# Sequence changes in a minibinder against the sporulation protein YabP

The target was the sporulation protein YabP. Every structure and every binding outcome given here was computed from a modelled interface, not measured in a laboratory.

Target sequence: MMDEKPKLARKHSLDMENREKARITGVNDVISFDLENVLLETDYGMMTIHGDDLHVRRLSVEKGEVDVDGRIDAIQYSDVKSYAKKGSSVMSRLFG

Starting binder, the first parent sequence: SALKKAAAEHRELAKFLEELFSGGKIHFEVKEEKGLGFKFLIPPNVPREEKIEILETAISELEKIIERFPQFQETKILLQVLRARLRKLQ

Here is the predicted structure of the unmutated complex.
């Protein structure tokens, strides 16, 4: 009766065309974005899109969907623990 | 002259944003040749009620910025991000 509903992991997908357009689902949050990096939170880790001339073109909050275009050089995932430890150092370098 | 005007507008926007978020909860980066970058970070130990207040203030000020500088689409995407975070907390 008091079944604490486990939150089902949100299905996450990446569809990329020509290293120029990415459609991402299962996005829980957009952490940061600029022309070189887009950082997204997913149930499967922190996703970084690295490239040039990157633009977030569409965000659908209800569906957890993000469209990014530009020149895509890399897609990386890191777990929450690893990102948290490195995040302070990265923020210091970016703003220091 | 158009290049100088654009650079001045980016600097004015950056100054206004820095004043708005002086508590270090949202970080901004201005890249004149590349555009505006945003990093949004609220420390994990901030209480929910305080997160709501931070987001409400940021949303209100960002709306004013967008009205003054409608050419910067990055701010409109950021507004959507902040509104989504606020809805999740309410």
């Amino acid at each position: 009766m008091m079944d604490e509903k486990p939150k089902l992991a949100r299905k996450h997908s990446l569809d990329m065309e020509n290293r120029e357009k990415a459609r991402i689902t299962g996005v829980n949050d957009v952490i940061s974005f600029d022309l070189e990096n887009v950082l997204l939170e997913t149930d499967y880790g922190m996703m970084t899109i690295h490239g040039d001339d990157l633009h977030v073109r569409r965000l659908s909050v209800e569906k957890g969907e993000v469209d990014v275009d530009g020149r895509i050089d890399a897609i990386q995932y890191s777990d929450v623990k690893s990102y948290a430890k490195k995040g302070s150092s990265v923020m210091s370098r970016l703003f220091g | 002259s158009a290049l100088k005007k654009a650079a001045a507008e980016h600097r004015e926007l950056a100054k206004f944003l820095e004043e708005l978020f002086s508590g270090g909860k949202i970080h901004f980066e201005v890249k004149e040749e590349k555009g505006l970058g945003f990093k949004f970070l609220i420390p994990p130990n901030v209480p929910r009620e305080e997160k709501i207040e931070i987001l409400e203030t940021a949303i209100s000020e960002l709306e004013k910025i967008i009205e003054r500088f409608p050419q910067f689409q990055e701010t409109k995407i950021l507004l959507q991000v902040l509104r989504a975070r606020l809805r999740k907390l309410q």

## 1. Q80W + R85L

The first mutant combined Q80W and R85L, both on the binder's third helix. Predicted affinity was far lower, so the parent sequence was kept. In the parent, R85 formed a salt bridge with the target's D29, and its side chain hydrogen-bonded to the backbone of V30. Q80 had only light contact with the target's L59 and V61. The mutant could not be placed reliably, so its new contacts are unknown. Leucine is uncharged and cannot pair with D29, which may have contributed to the loss.

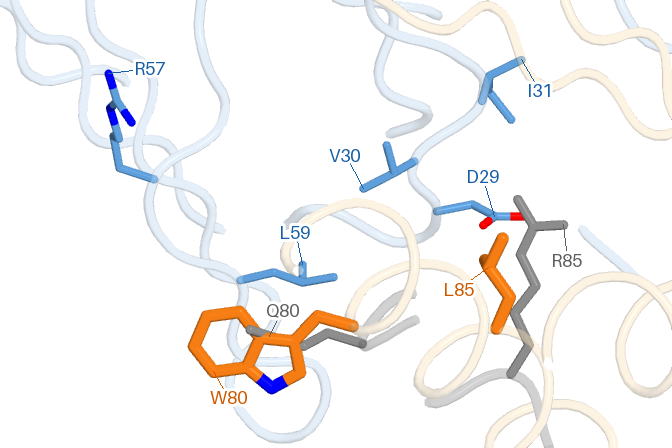
Close-up of Q80W + R85L with the old side chains in gray, the new ones in orange and the target's D29, V30, I31, R57 and L59 in blue. In every panel, a dashed line is a polar contact in that particular model; the discussion ignores those that don't recur across predictions.

## 2. G35F + K39W

This mutant joined G35F, in the loop between the binder's first two strands, to K39W on strand 2. It was predicted to be harmful, and the parent sequence stayed in place. G35 had made slight contact with the target's L35, while K39 had lain against S32 and L94. Again the model gave no trustworthy placement. Both replacements introduced a large aromatic ring, and that added bulk may have been hard to fit.

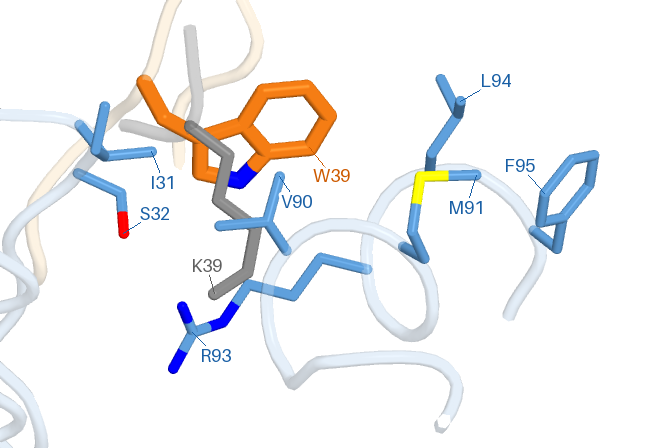
Close-up of K39W with the target's I31, S32, V90, M91, R93, L94 and F95.

## 3. L20K + K34R + V81I

Three replacements were made together: L20K on helix 1, K34R in the loop and V81I on helix 3. Predicted binding was stronger, and this mutant became the new parent sequence. Position 20 touched nothing on the target before or after. At position 34, contact with the target's L35 persisted, but the salt bridge moved from E36 to D52. I81 kept V81's contact with V30 and added F33. The slightly larger nonpolar side chain at 81 may have helped, though the three effects cannot be separated.

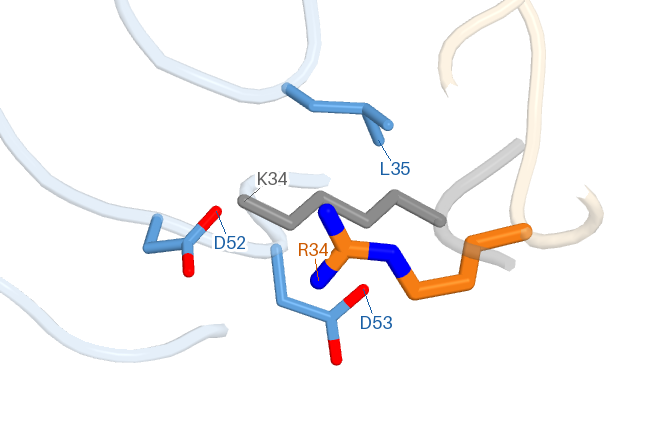
Close-up of K34R, with the old binder laid onto the new pose, beside the target's L35, D52 and D53.

## 4. F38D + L41D + R85Q

Here F38D and L41D changed strand 2, and R85Q changed helix 3. The combination is expected to hurt binding badly, so the parent sequence was unchanged. F38 had rested against the target's F33 while pairing with it backbone to backbone, and L41 had covered L94 and F95. R85 had held D29 by a salt bridge. No dependable pose was obtained for the mutant. Aspartate is small and charged, probably a poor substitute for a nonpolar side chain facing phenylalanine.

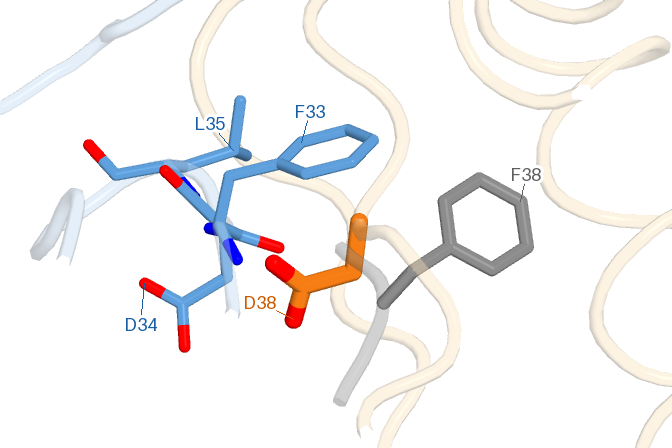
Close-up of F38D, with the variant laid onto the earlier design's pose, beside the target's F33, D34 and L35.

## 5. L41K + I81W + K88T

The next mutant carried L41K on strand 2 with I81W and K88T on helix 3. Predicted affinity was lower, and the parent sequence was retained. W81 gained many neighbors on the target (N28, D29, L59 and V61), kept V30 and hydrogen-bonded to D29, but lost F33. K41 lay against M91 and F95. T88 lost the bond that K88's side chain had made to the backbone of N28. The binder also shifted: K31 gained a salt bridge with D34, while R85 lost its hydrogen bond to V30's backbone. Those lost polar contacts may have outweighed the tryptophan's gains.

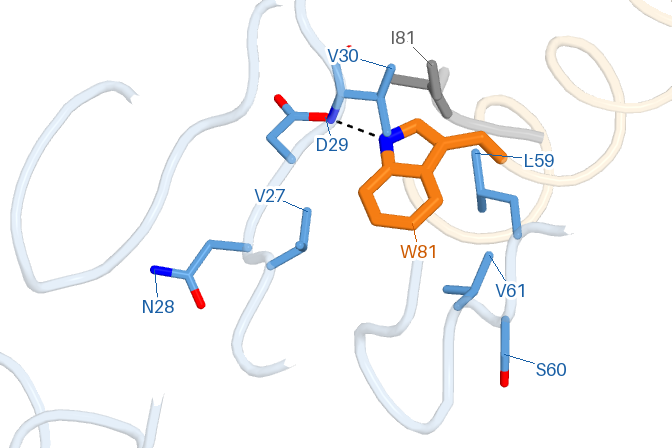
Close-up of I81W with the target's V27, N28, D29, V30, L59, S60 and V61.

## 6. K31R + R34Q + K88Y

K31R on strand 1, R34Q in the loop and K88Y on helix 3 were combined next. Predicted binding was weaker, and the parent sequence was not replaced. R31 kept the salt bridge with the target's E36 and added one with D52, along with contact to L35. Q34 lost both L35 and the salt bridge with D52; it lay against D53 instead, with its backbone hydrogen-bonded to H55. Y88 made no lasting contact, so K88's bond to N28's backbone was gone. Glutamine's lack of charge may have mattered at this acidic site, even with R31 reaching D52.

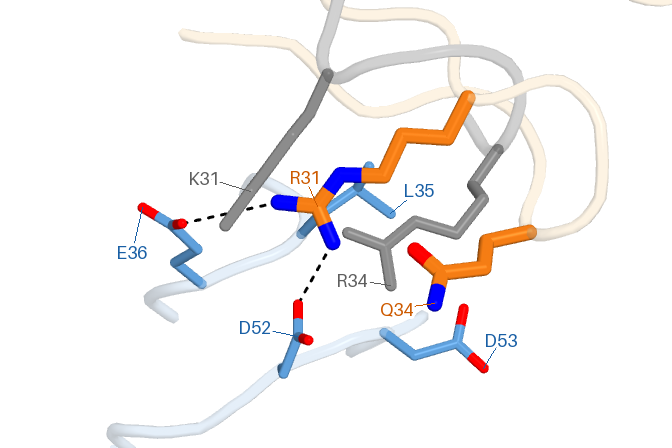
Close-up of K31R + R34Q with the target's L35, E36, D52 and D53.

## 7. H27R + L41E

H27R on strand 1 was paired with L41E on strand 2. Together they were predicted to be harmless, with affinity essentially unchanged, and the parent sequence was carried on without them. Position 27 had no steady target contact with either residue. L41 had lain against L94 and F95, whereas E41 only grazed V90 and L94. R34 also lost its contact with L35. The contacts do not explain why these losses carried no predicted cost.

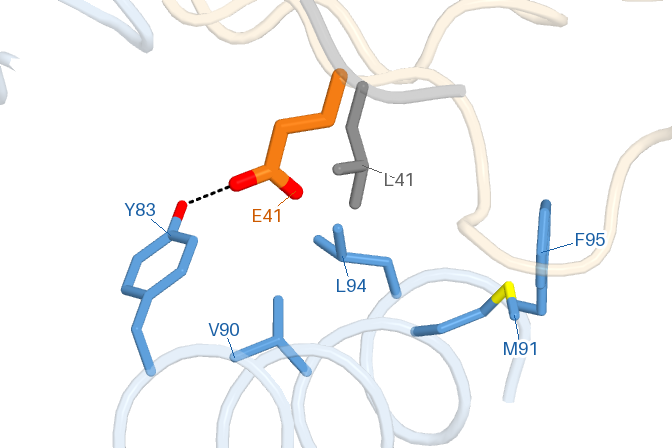
Close-up of L41E with the target's Y83, V90, M91, L94 and F95.

## 8. F16K + E33G

This mutant combined F16K on helix 1 with E33G in the loop after strand 1. It was predicted to be very helpful, with far higher affinity, and became the new parent sequence. Neither position touched the target before or after. Nearby, however, K31 gained a salt bridge with the target's D34, and the binder's E29 no longer sat close to that like-charged residue. This better match of charges may have contributed, but the contacts do not show how much each replacement gave.

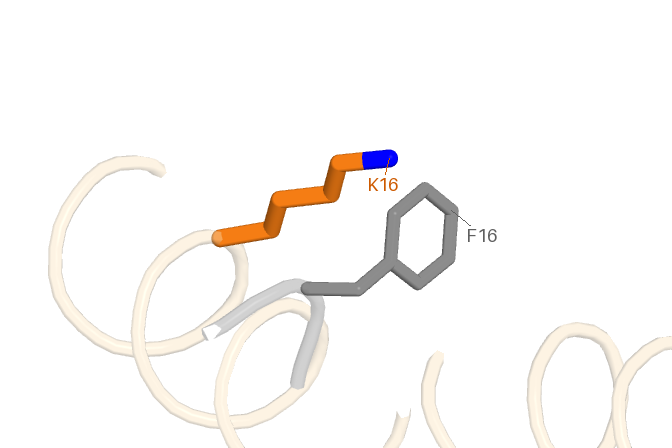
Close-up of F16K, with the old binder laid onto the new pose; no target residue is close enough to be drawn.

## 9. R34M + G37D + L41F

R34M in the loop was joined by G37D and L41F on strand 2. The mutant is expected to hurt binding severely, and the parent sequence stood. M34 lost both the contact with L35 and the salt bridge with D52. D37 gained contact with L35 and a hydrogen bond to H55. F41 touched M91 and F95 but gave up I31 and L94. The pose shifted, and K31 lost its salt bridge with D34. Methionine cannot pair with an acidic residue, a likely part of the loss.

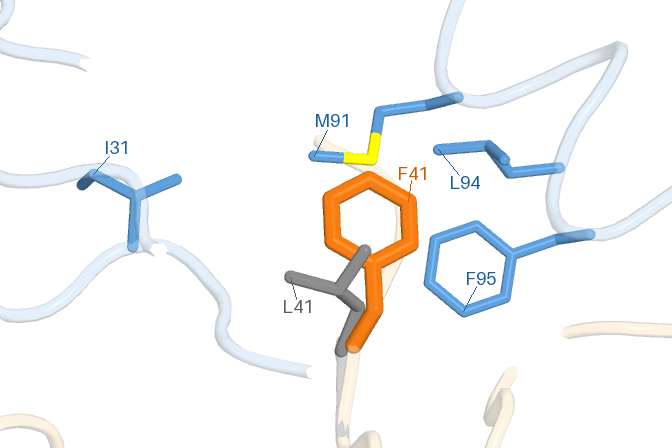
Close-up of L41F with the target's I31, M91, L94 and F95.

## 10. F38M + F40G

Both replacements, F38M and F40G, fell on strand 2. Predicted affinity was far lower, leaving the parent sequence as it was. M38 preserved the backbone pairing with the target's F33 and still lay against its side chain. G40 exchanged slight contact with I31 for slight contact with S32 and F95. The larger changes came with a shift in pose: K31 lost its salt bridge with D34, and R34 lost both L35 and its salt bridge with D52. Losing two charge pairs plausibly weakened the interface.

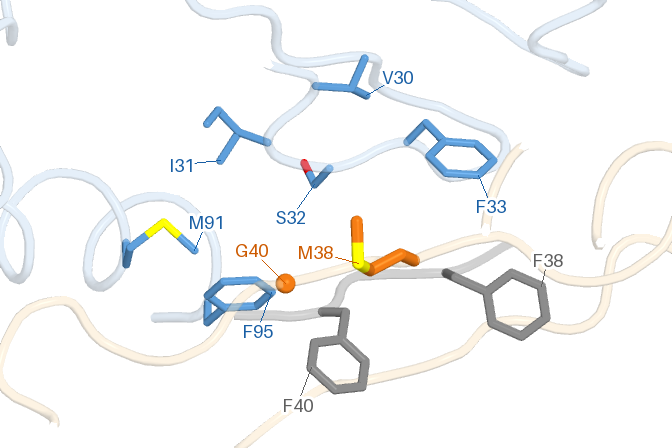
Close-up of F38M + F40G with the target's V30, I31, S32, F33, M91 and F95.

## 11. K39W + L78G

K39W on strand 2 was tested with L78G on helix 3. The pair was predicted to be harmful, and the parent sequence was kept. K39 had touched S32, and its side chain had hydrogen-bonded to the backbone of L94. W39 still met S32 and gained F95, but lost that bond. Position 78 made only slight contact with F33 in either form. The missing hydrogen bond is one possible reason for the decline.

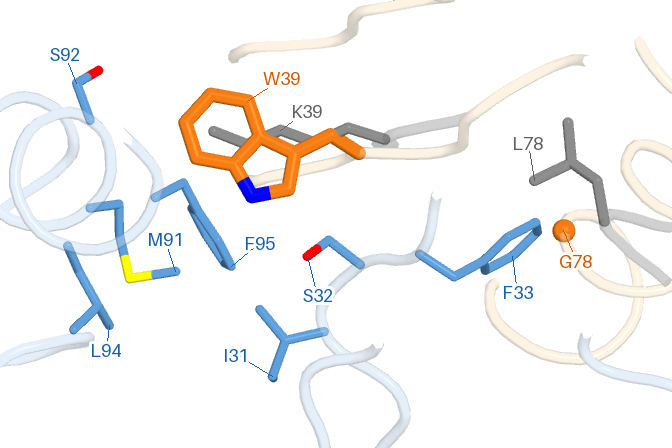
Close-up of K39W + L78G with the target's I31, S32, F33, M91, S92, L94 and F95.

## 12. I77G + I81T + R85K

Three helix 3 positions changed at once: I77G, I81T and R85K. Predicted binding was far weaker, so the parent sequence remained. G77 retained only slight contact with F33 and V56, and T81 kept V30 but lost F33. K85 preserved the salt bridge with D29 and the hydrogen bond to V30's backbone, though it no longer lay against D29. The pose also moved. The loss of nonpolar bulk at 77 and 81 probably contributed.

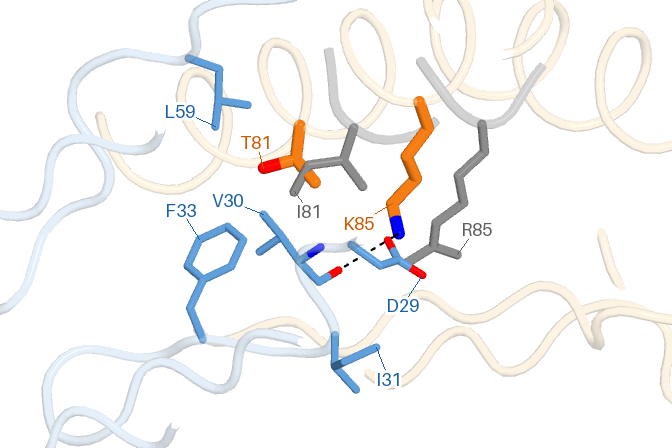
Close-up of I81T + R85K with the target's D29, V30, I31, F33 and L59.

## 13. R34L + E74I

R34L in the loop was combined with E74I on helix 3. The result is expected to hurt binding severely, and the parent sequence was not changed. L34 touched L35 only lightly and lost the salt bridge with D52. I74 still lay against F33, as E74 had, and I81 gained contact with L59. Leucine has no charge to offer D52, which may explain part of the drop.

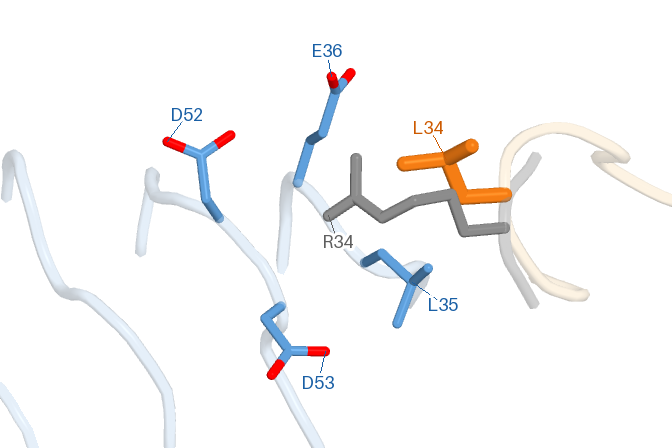
Close-up of R34L with the target's L35, E36, D52 and D53.

## 14. F40Q + L78F

F40Q on strand 2 was paired with L78F on helix 3. Predicted affinity was lower, and the parent sequence was retained. Q40 had the same slight contact with I31 as F40, while F78 made firmer contact with the target's F33 than L78 had. These contacts do not explain the weaker prediction.

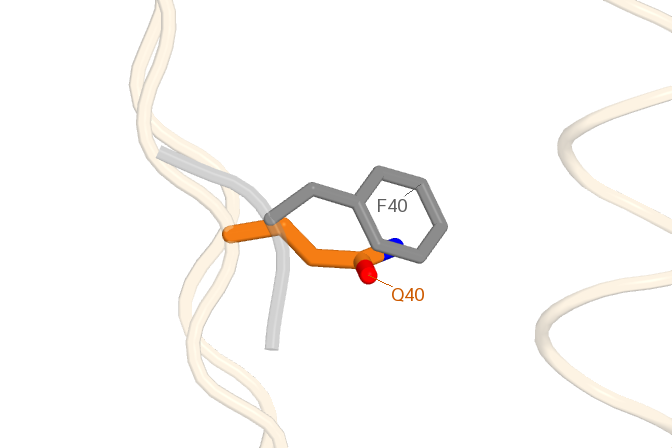
Close-up of F40Q; no target residue is close enough to be drawn.

## 15. S22P + I77L

S22P, in the loop after helix 1, accompanied I77L on helix 3. The mutant was predicted to be helpful and became the new parent sequence. Position 22 did not touch the target in either form. L77 kept I77's contacts with F33 and V56 and added L59. Q80 also came to rest against L59, its side chain hydrogen-bonding to that residue's backbone. The added nonpolar contact may have helped, although S22P cannot be excluded as a contributor.

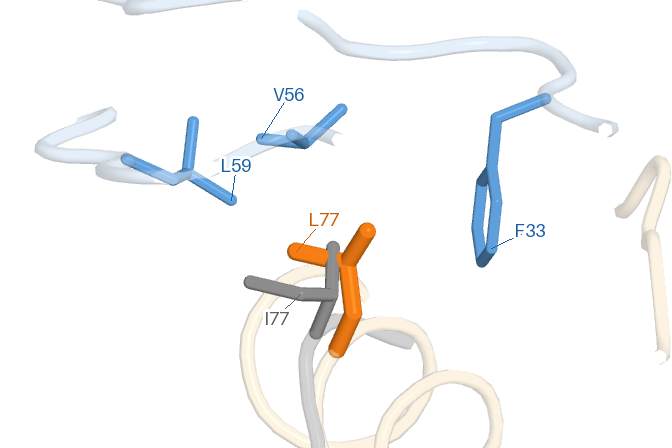
Close-up of I77L with the target's F33, V56 and L59.

## 16. K31P + F38Q

K31P on strand 1 was combined with F38Q on strand 2. Predicted binding was weaker, and the parent sequence was kept. P31 lost all steady contact, including K31's salt bridge with D34. Q38 still paired with F33 through the backbone and touched its side chain, but lost a backbone hydrogen bond to S32. Elsewhere, F40's backbone pairing with I31 and R87's salt bridge with E62 disappeared. Proline's lack of charge offers one reason for the decline.

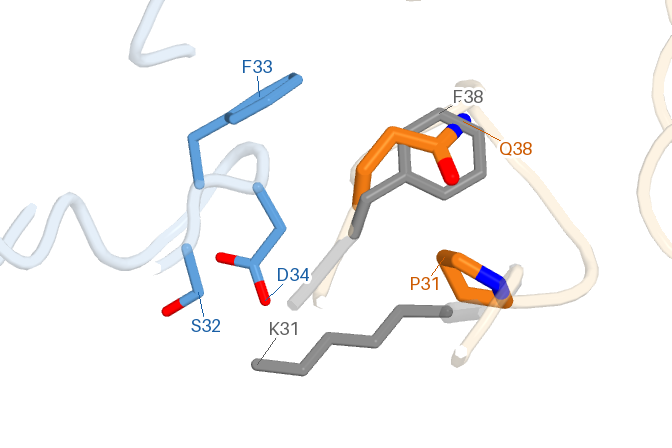
Close-up of K31P + F38Q with the target's S32, F33 and D34.

## The final design

The best design was the parent sequence established by S22P + I77L. It also carried F16K, L20K, E33G, K34R and V81I, and its predicted affinity was far higher than that of the starting binder.

Final binder: SALKKAAAEHRELAKKLEEKFPGGKIHFEVKEGRGLGFKFLIPPNVPREEKIEILETAISELEKIIERFPQFQETKLLLQILRARLRKLQ

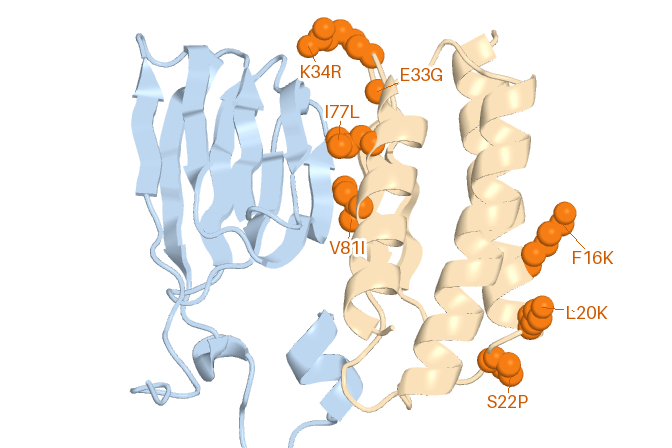
The whole final complex, with the target in pale blue, the binder in pale orange and the side chains that differ from the start as orange spheres.

## What this target wants from a binder

The predictions favor positive charge facing the target's acidic residues. R34 met D52 and D53, K31 met D34, and R85 met D29. Uncharged replacements at these positions appeared only in weaker mutants, but so did K31R and R85K, which kept salt bridges. Charge alone may therefore not suffice. K88 is also worth keeping for its hydrogen bond to N28's backbone.

On helix 3, medium-sized nonpolar side chains are favored: leucine at 77, against F33, V56 and L59, and isoleucine at 81, against V30 and F33. Glycine at 77, and threonine or tryptophan at 81, are best avoided.

On strand 2, the backbones of F38 and F40 paired with F33 and I31. Keeping both phenylalanines is the safer choice, as is keeping K39 rather than tryptophan. Position 41 looks more tolerant: L41E was harmless alongside H27R, though aspartate, lysine and phenylalanine there all came in weaker mutants.

Residues away from the interface can matter too, since F16K + E33G gave a large predicted gain without direct contact. Every mutant combined replacements, so these preferences remain inferences, not isolated effects.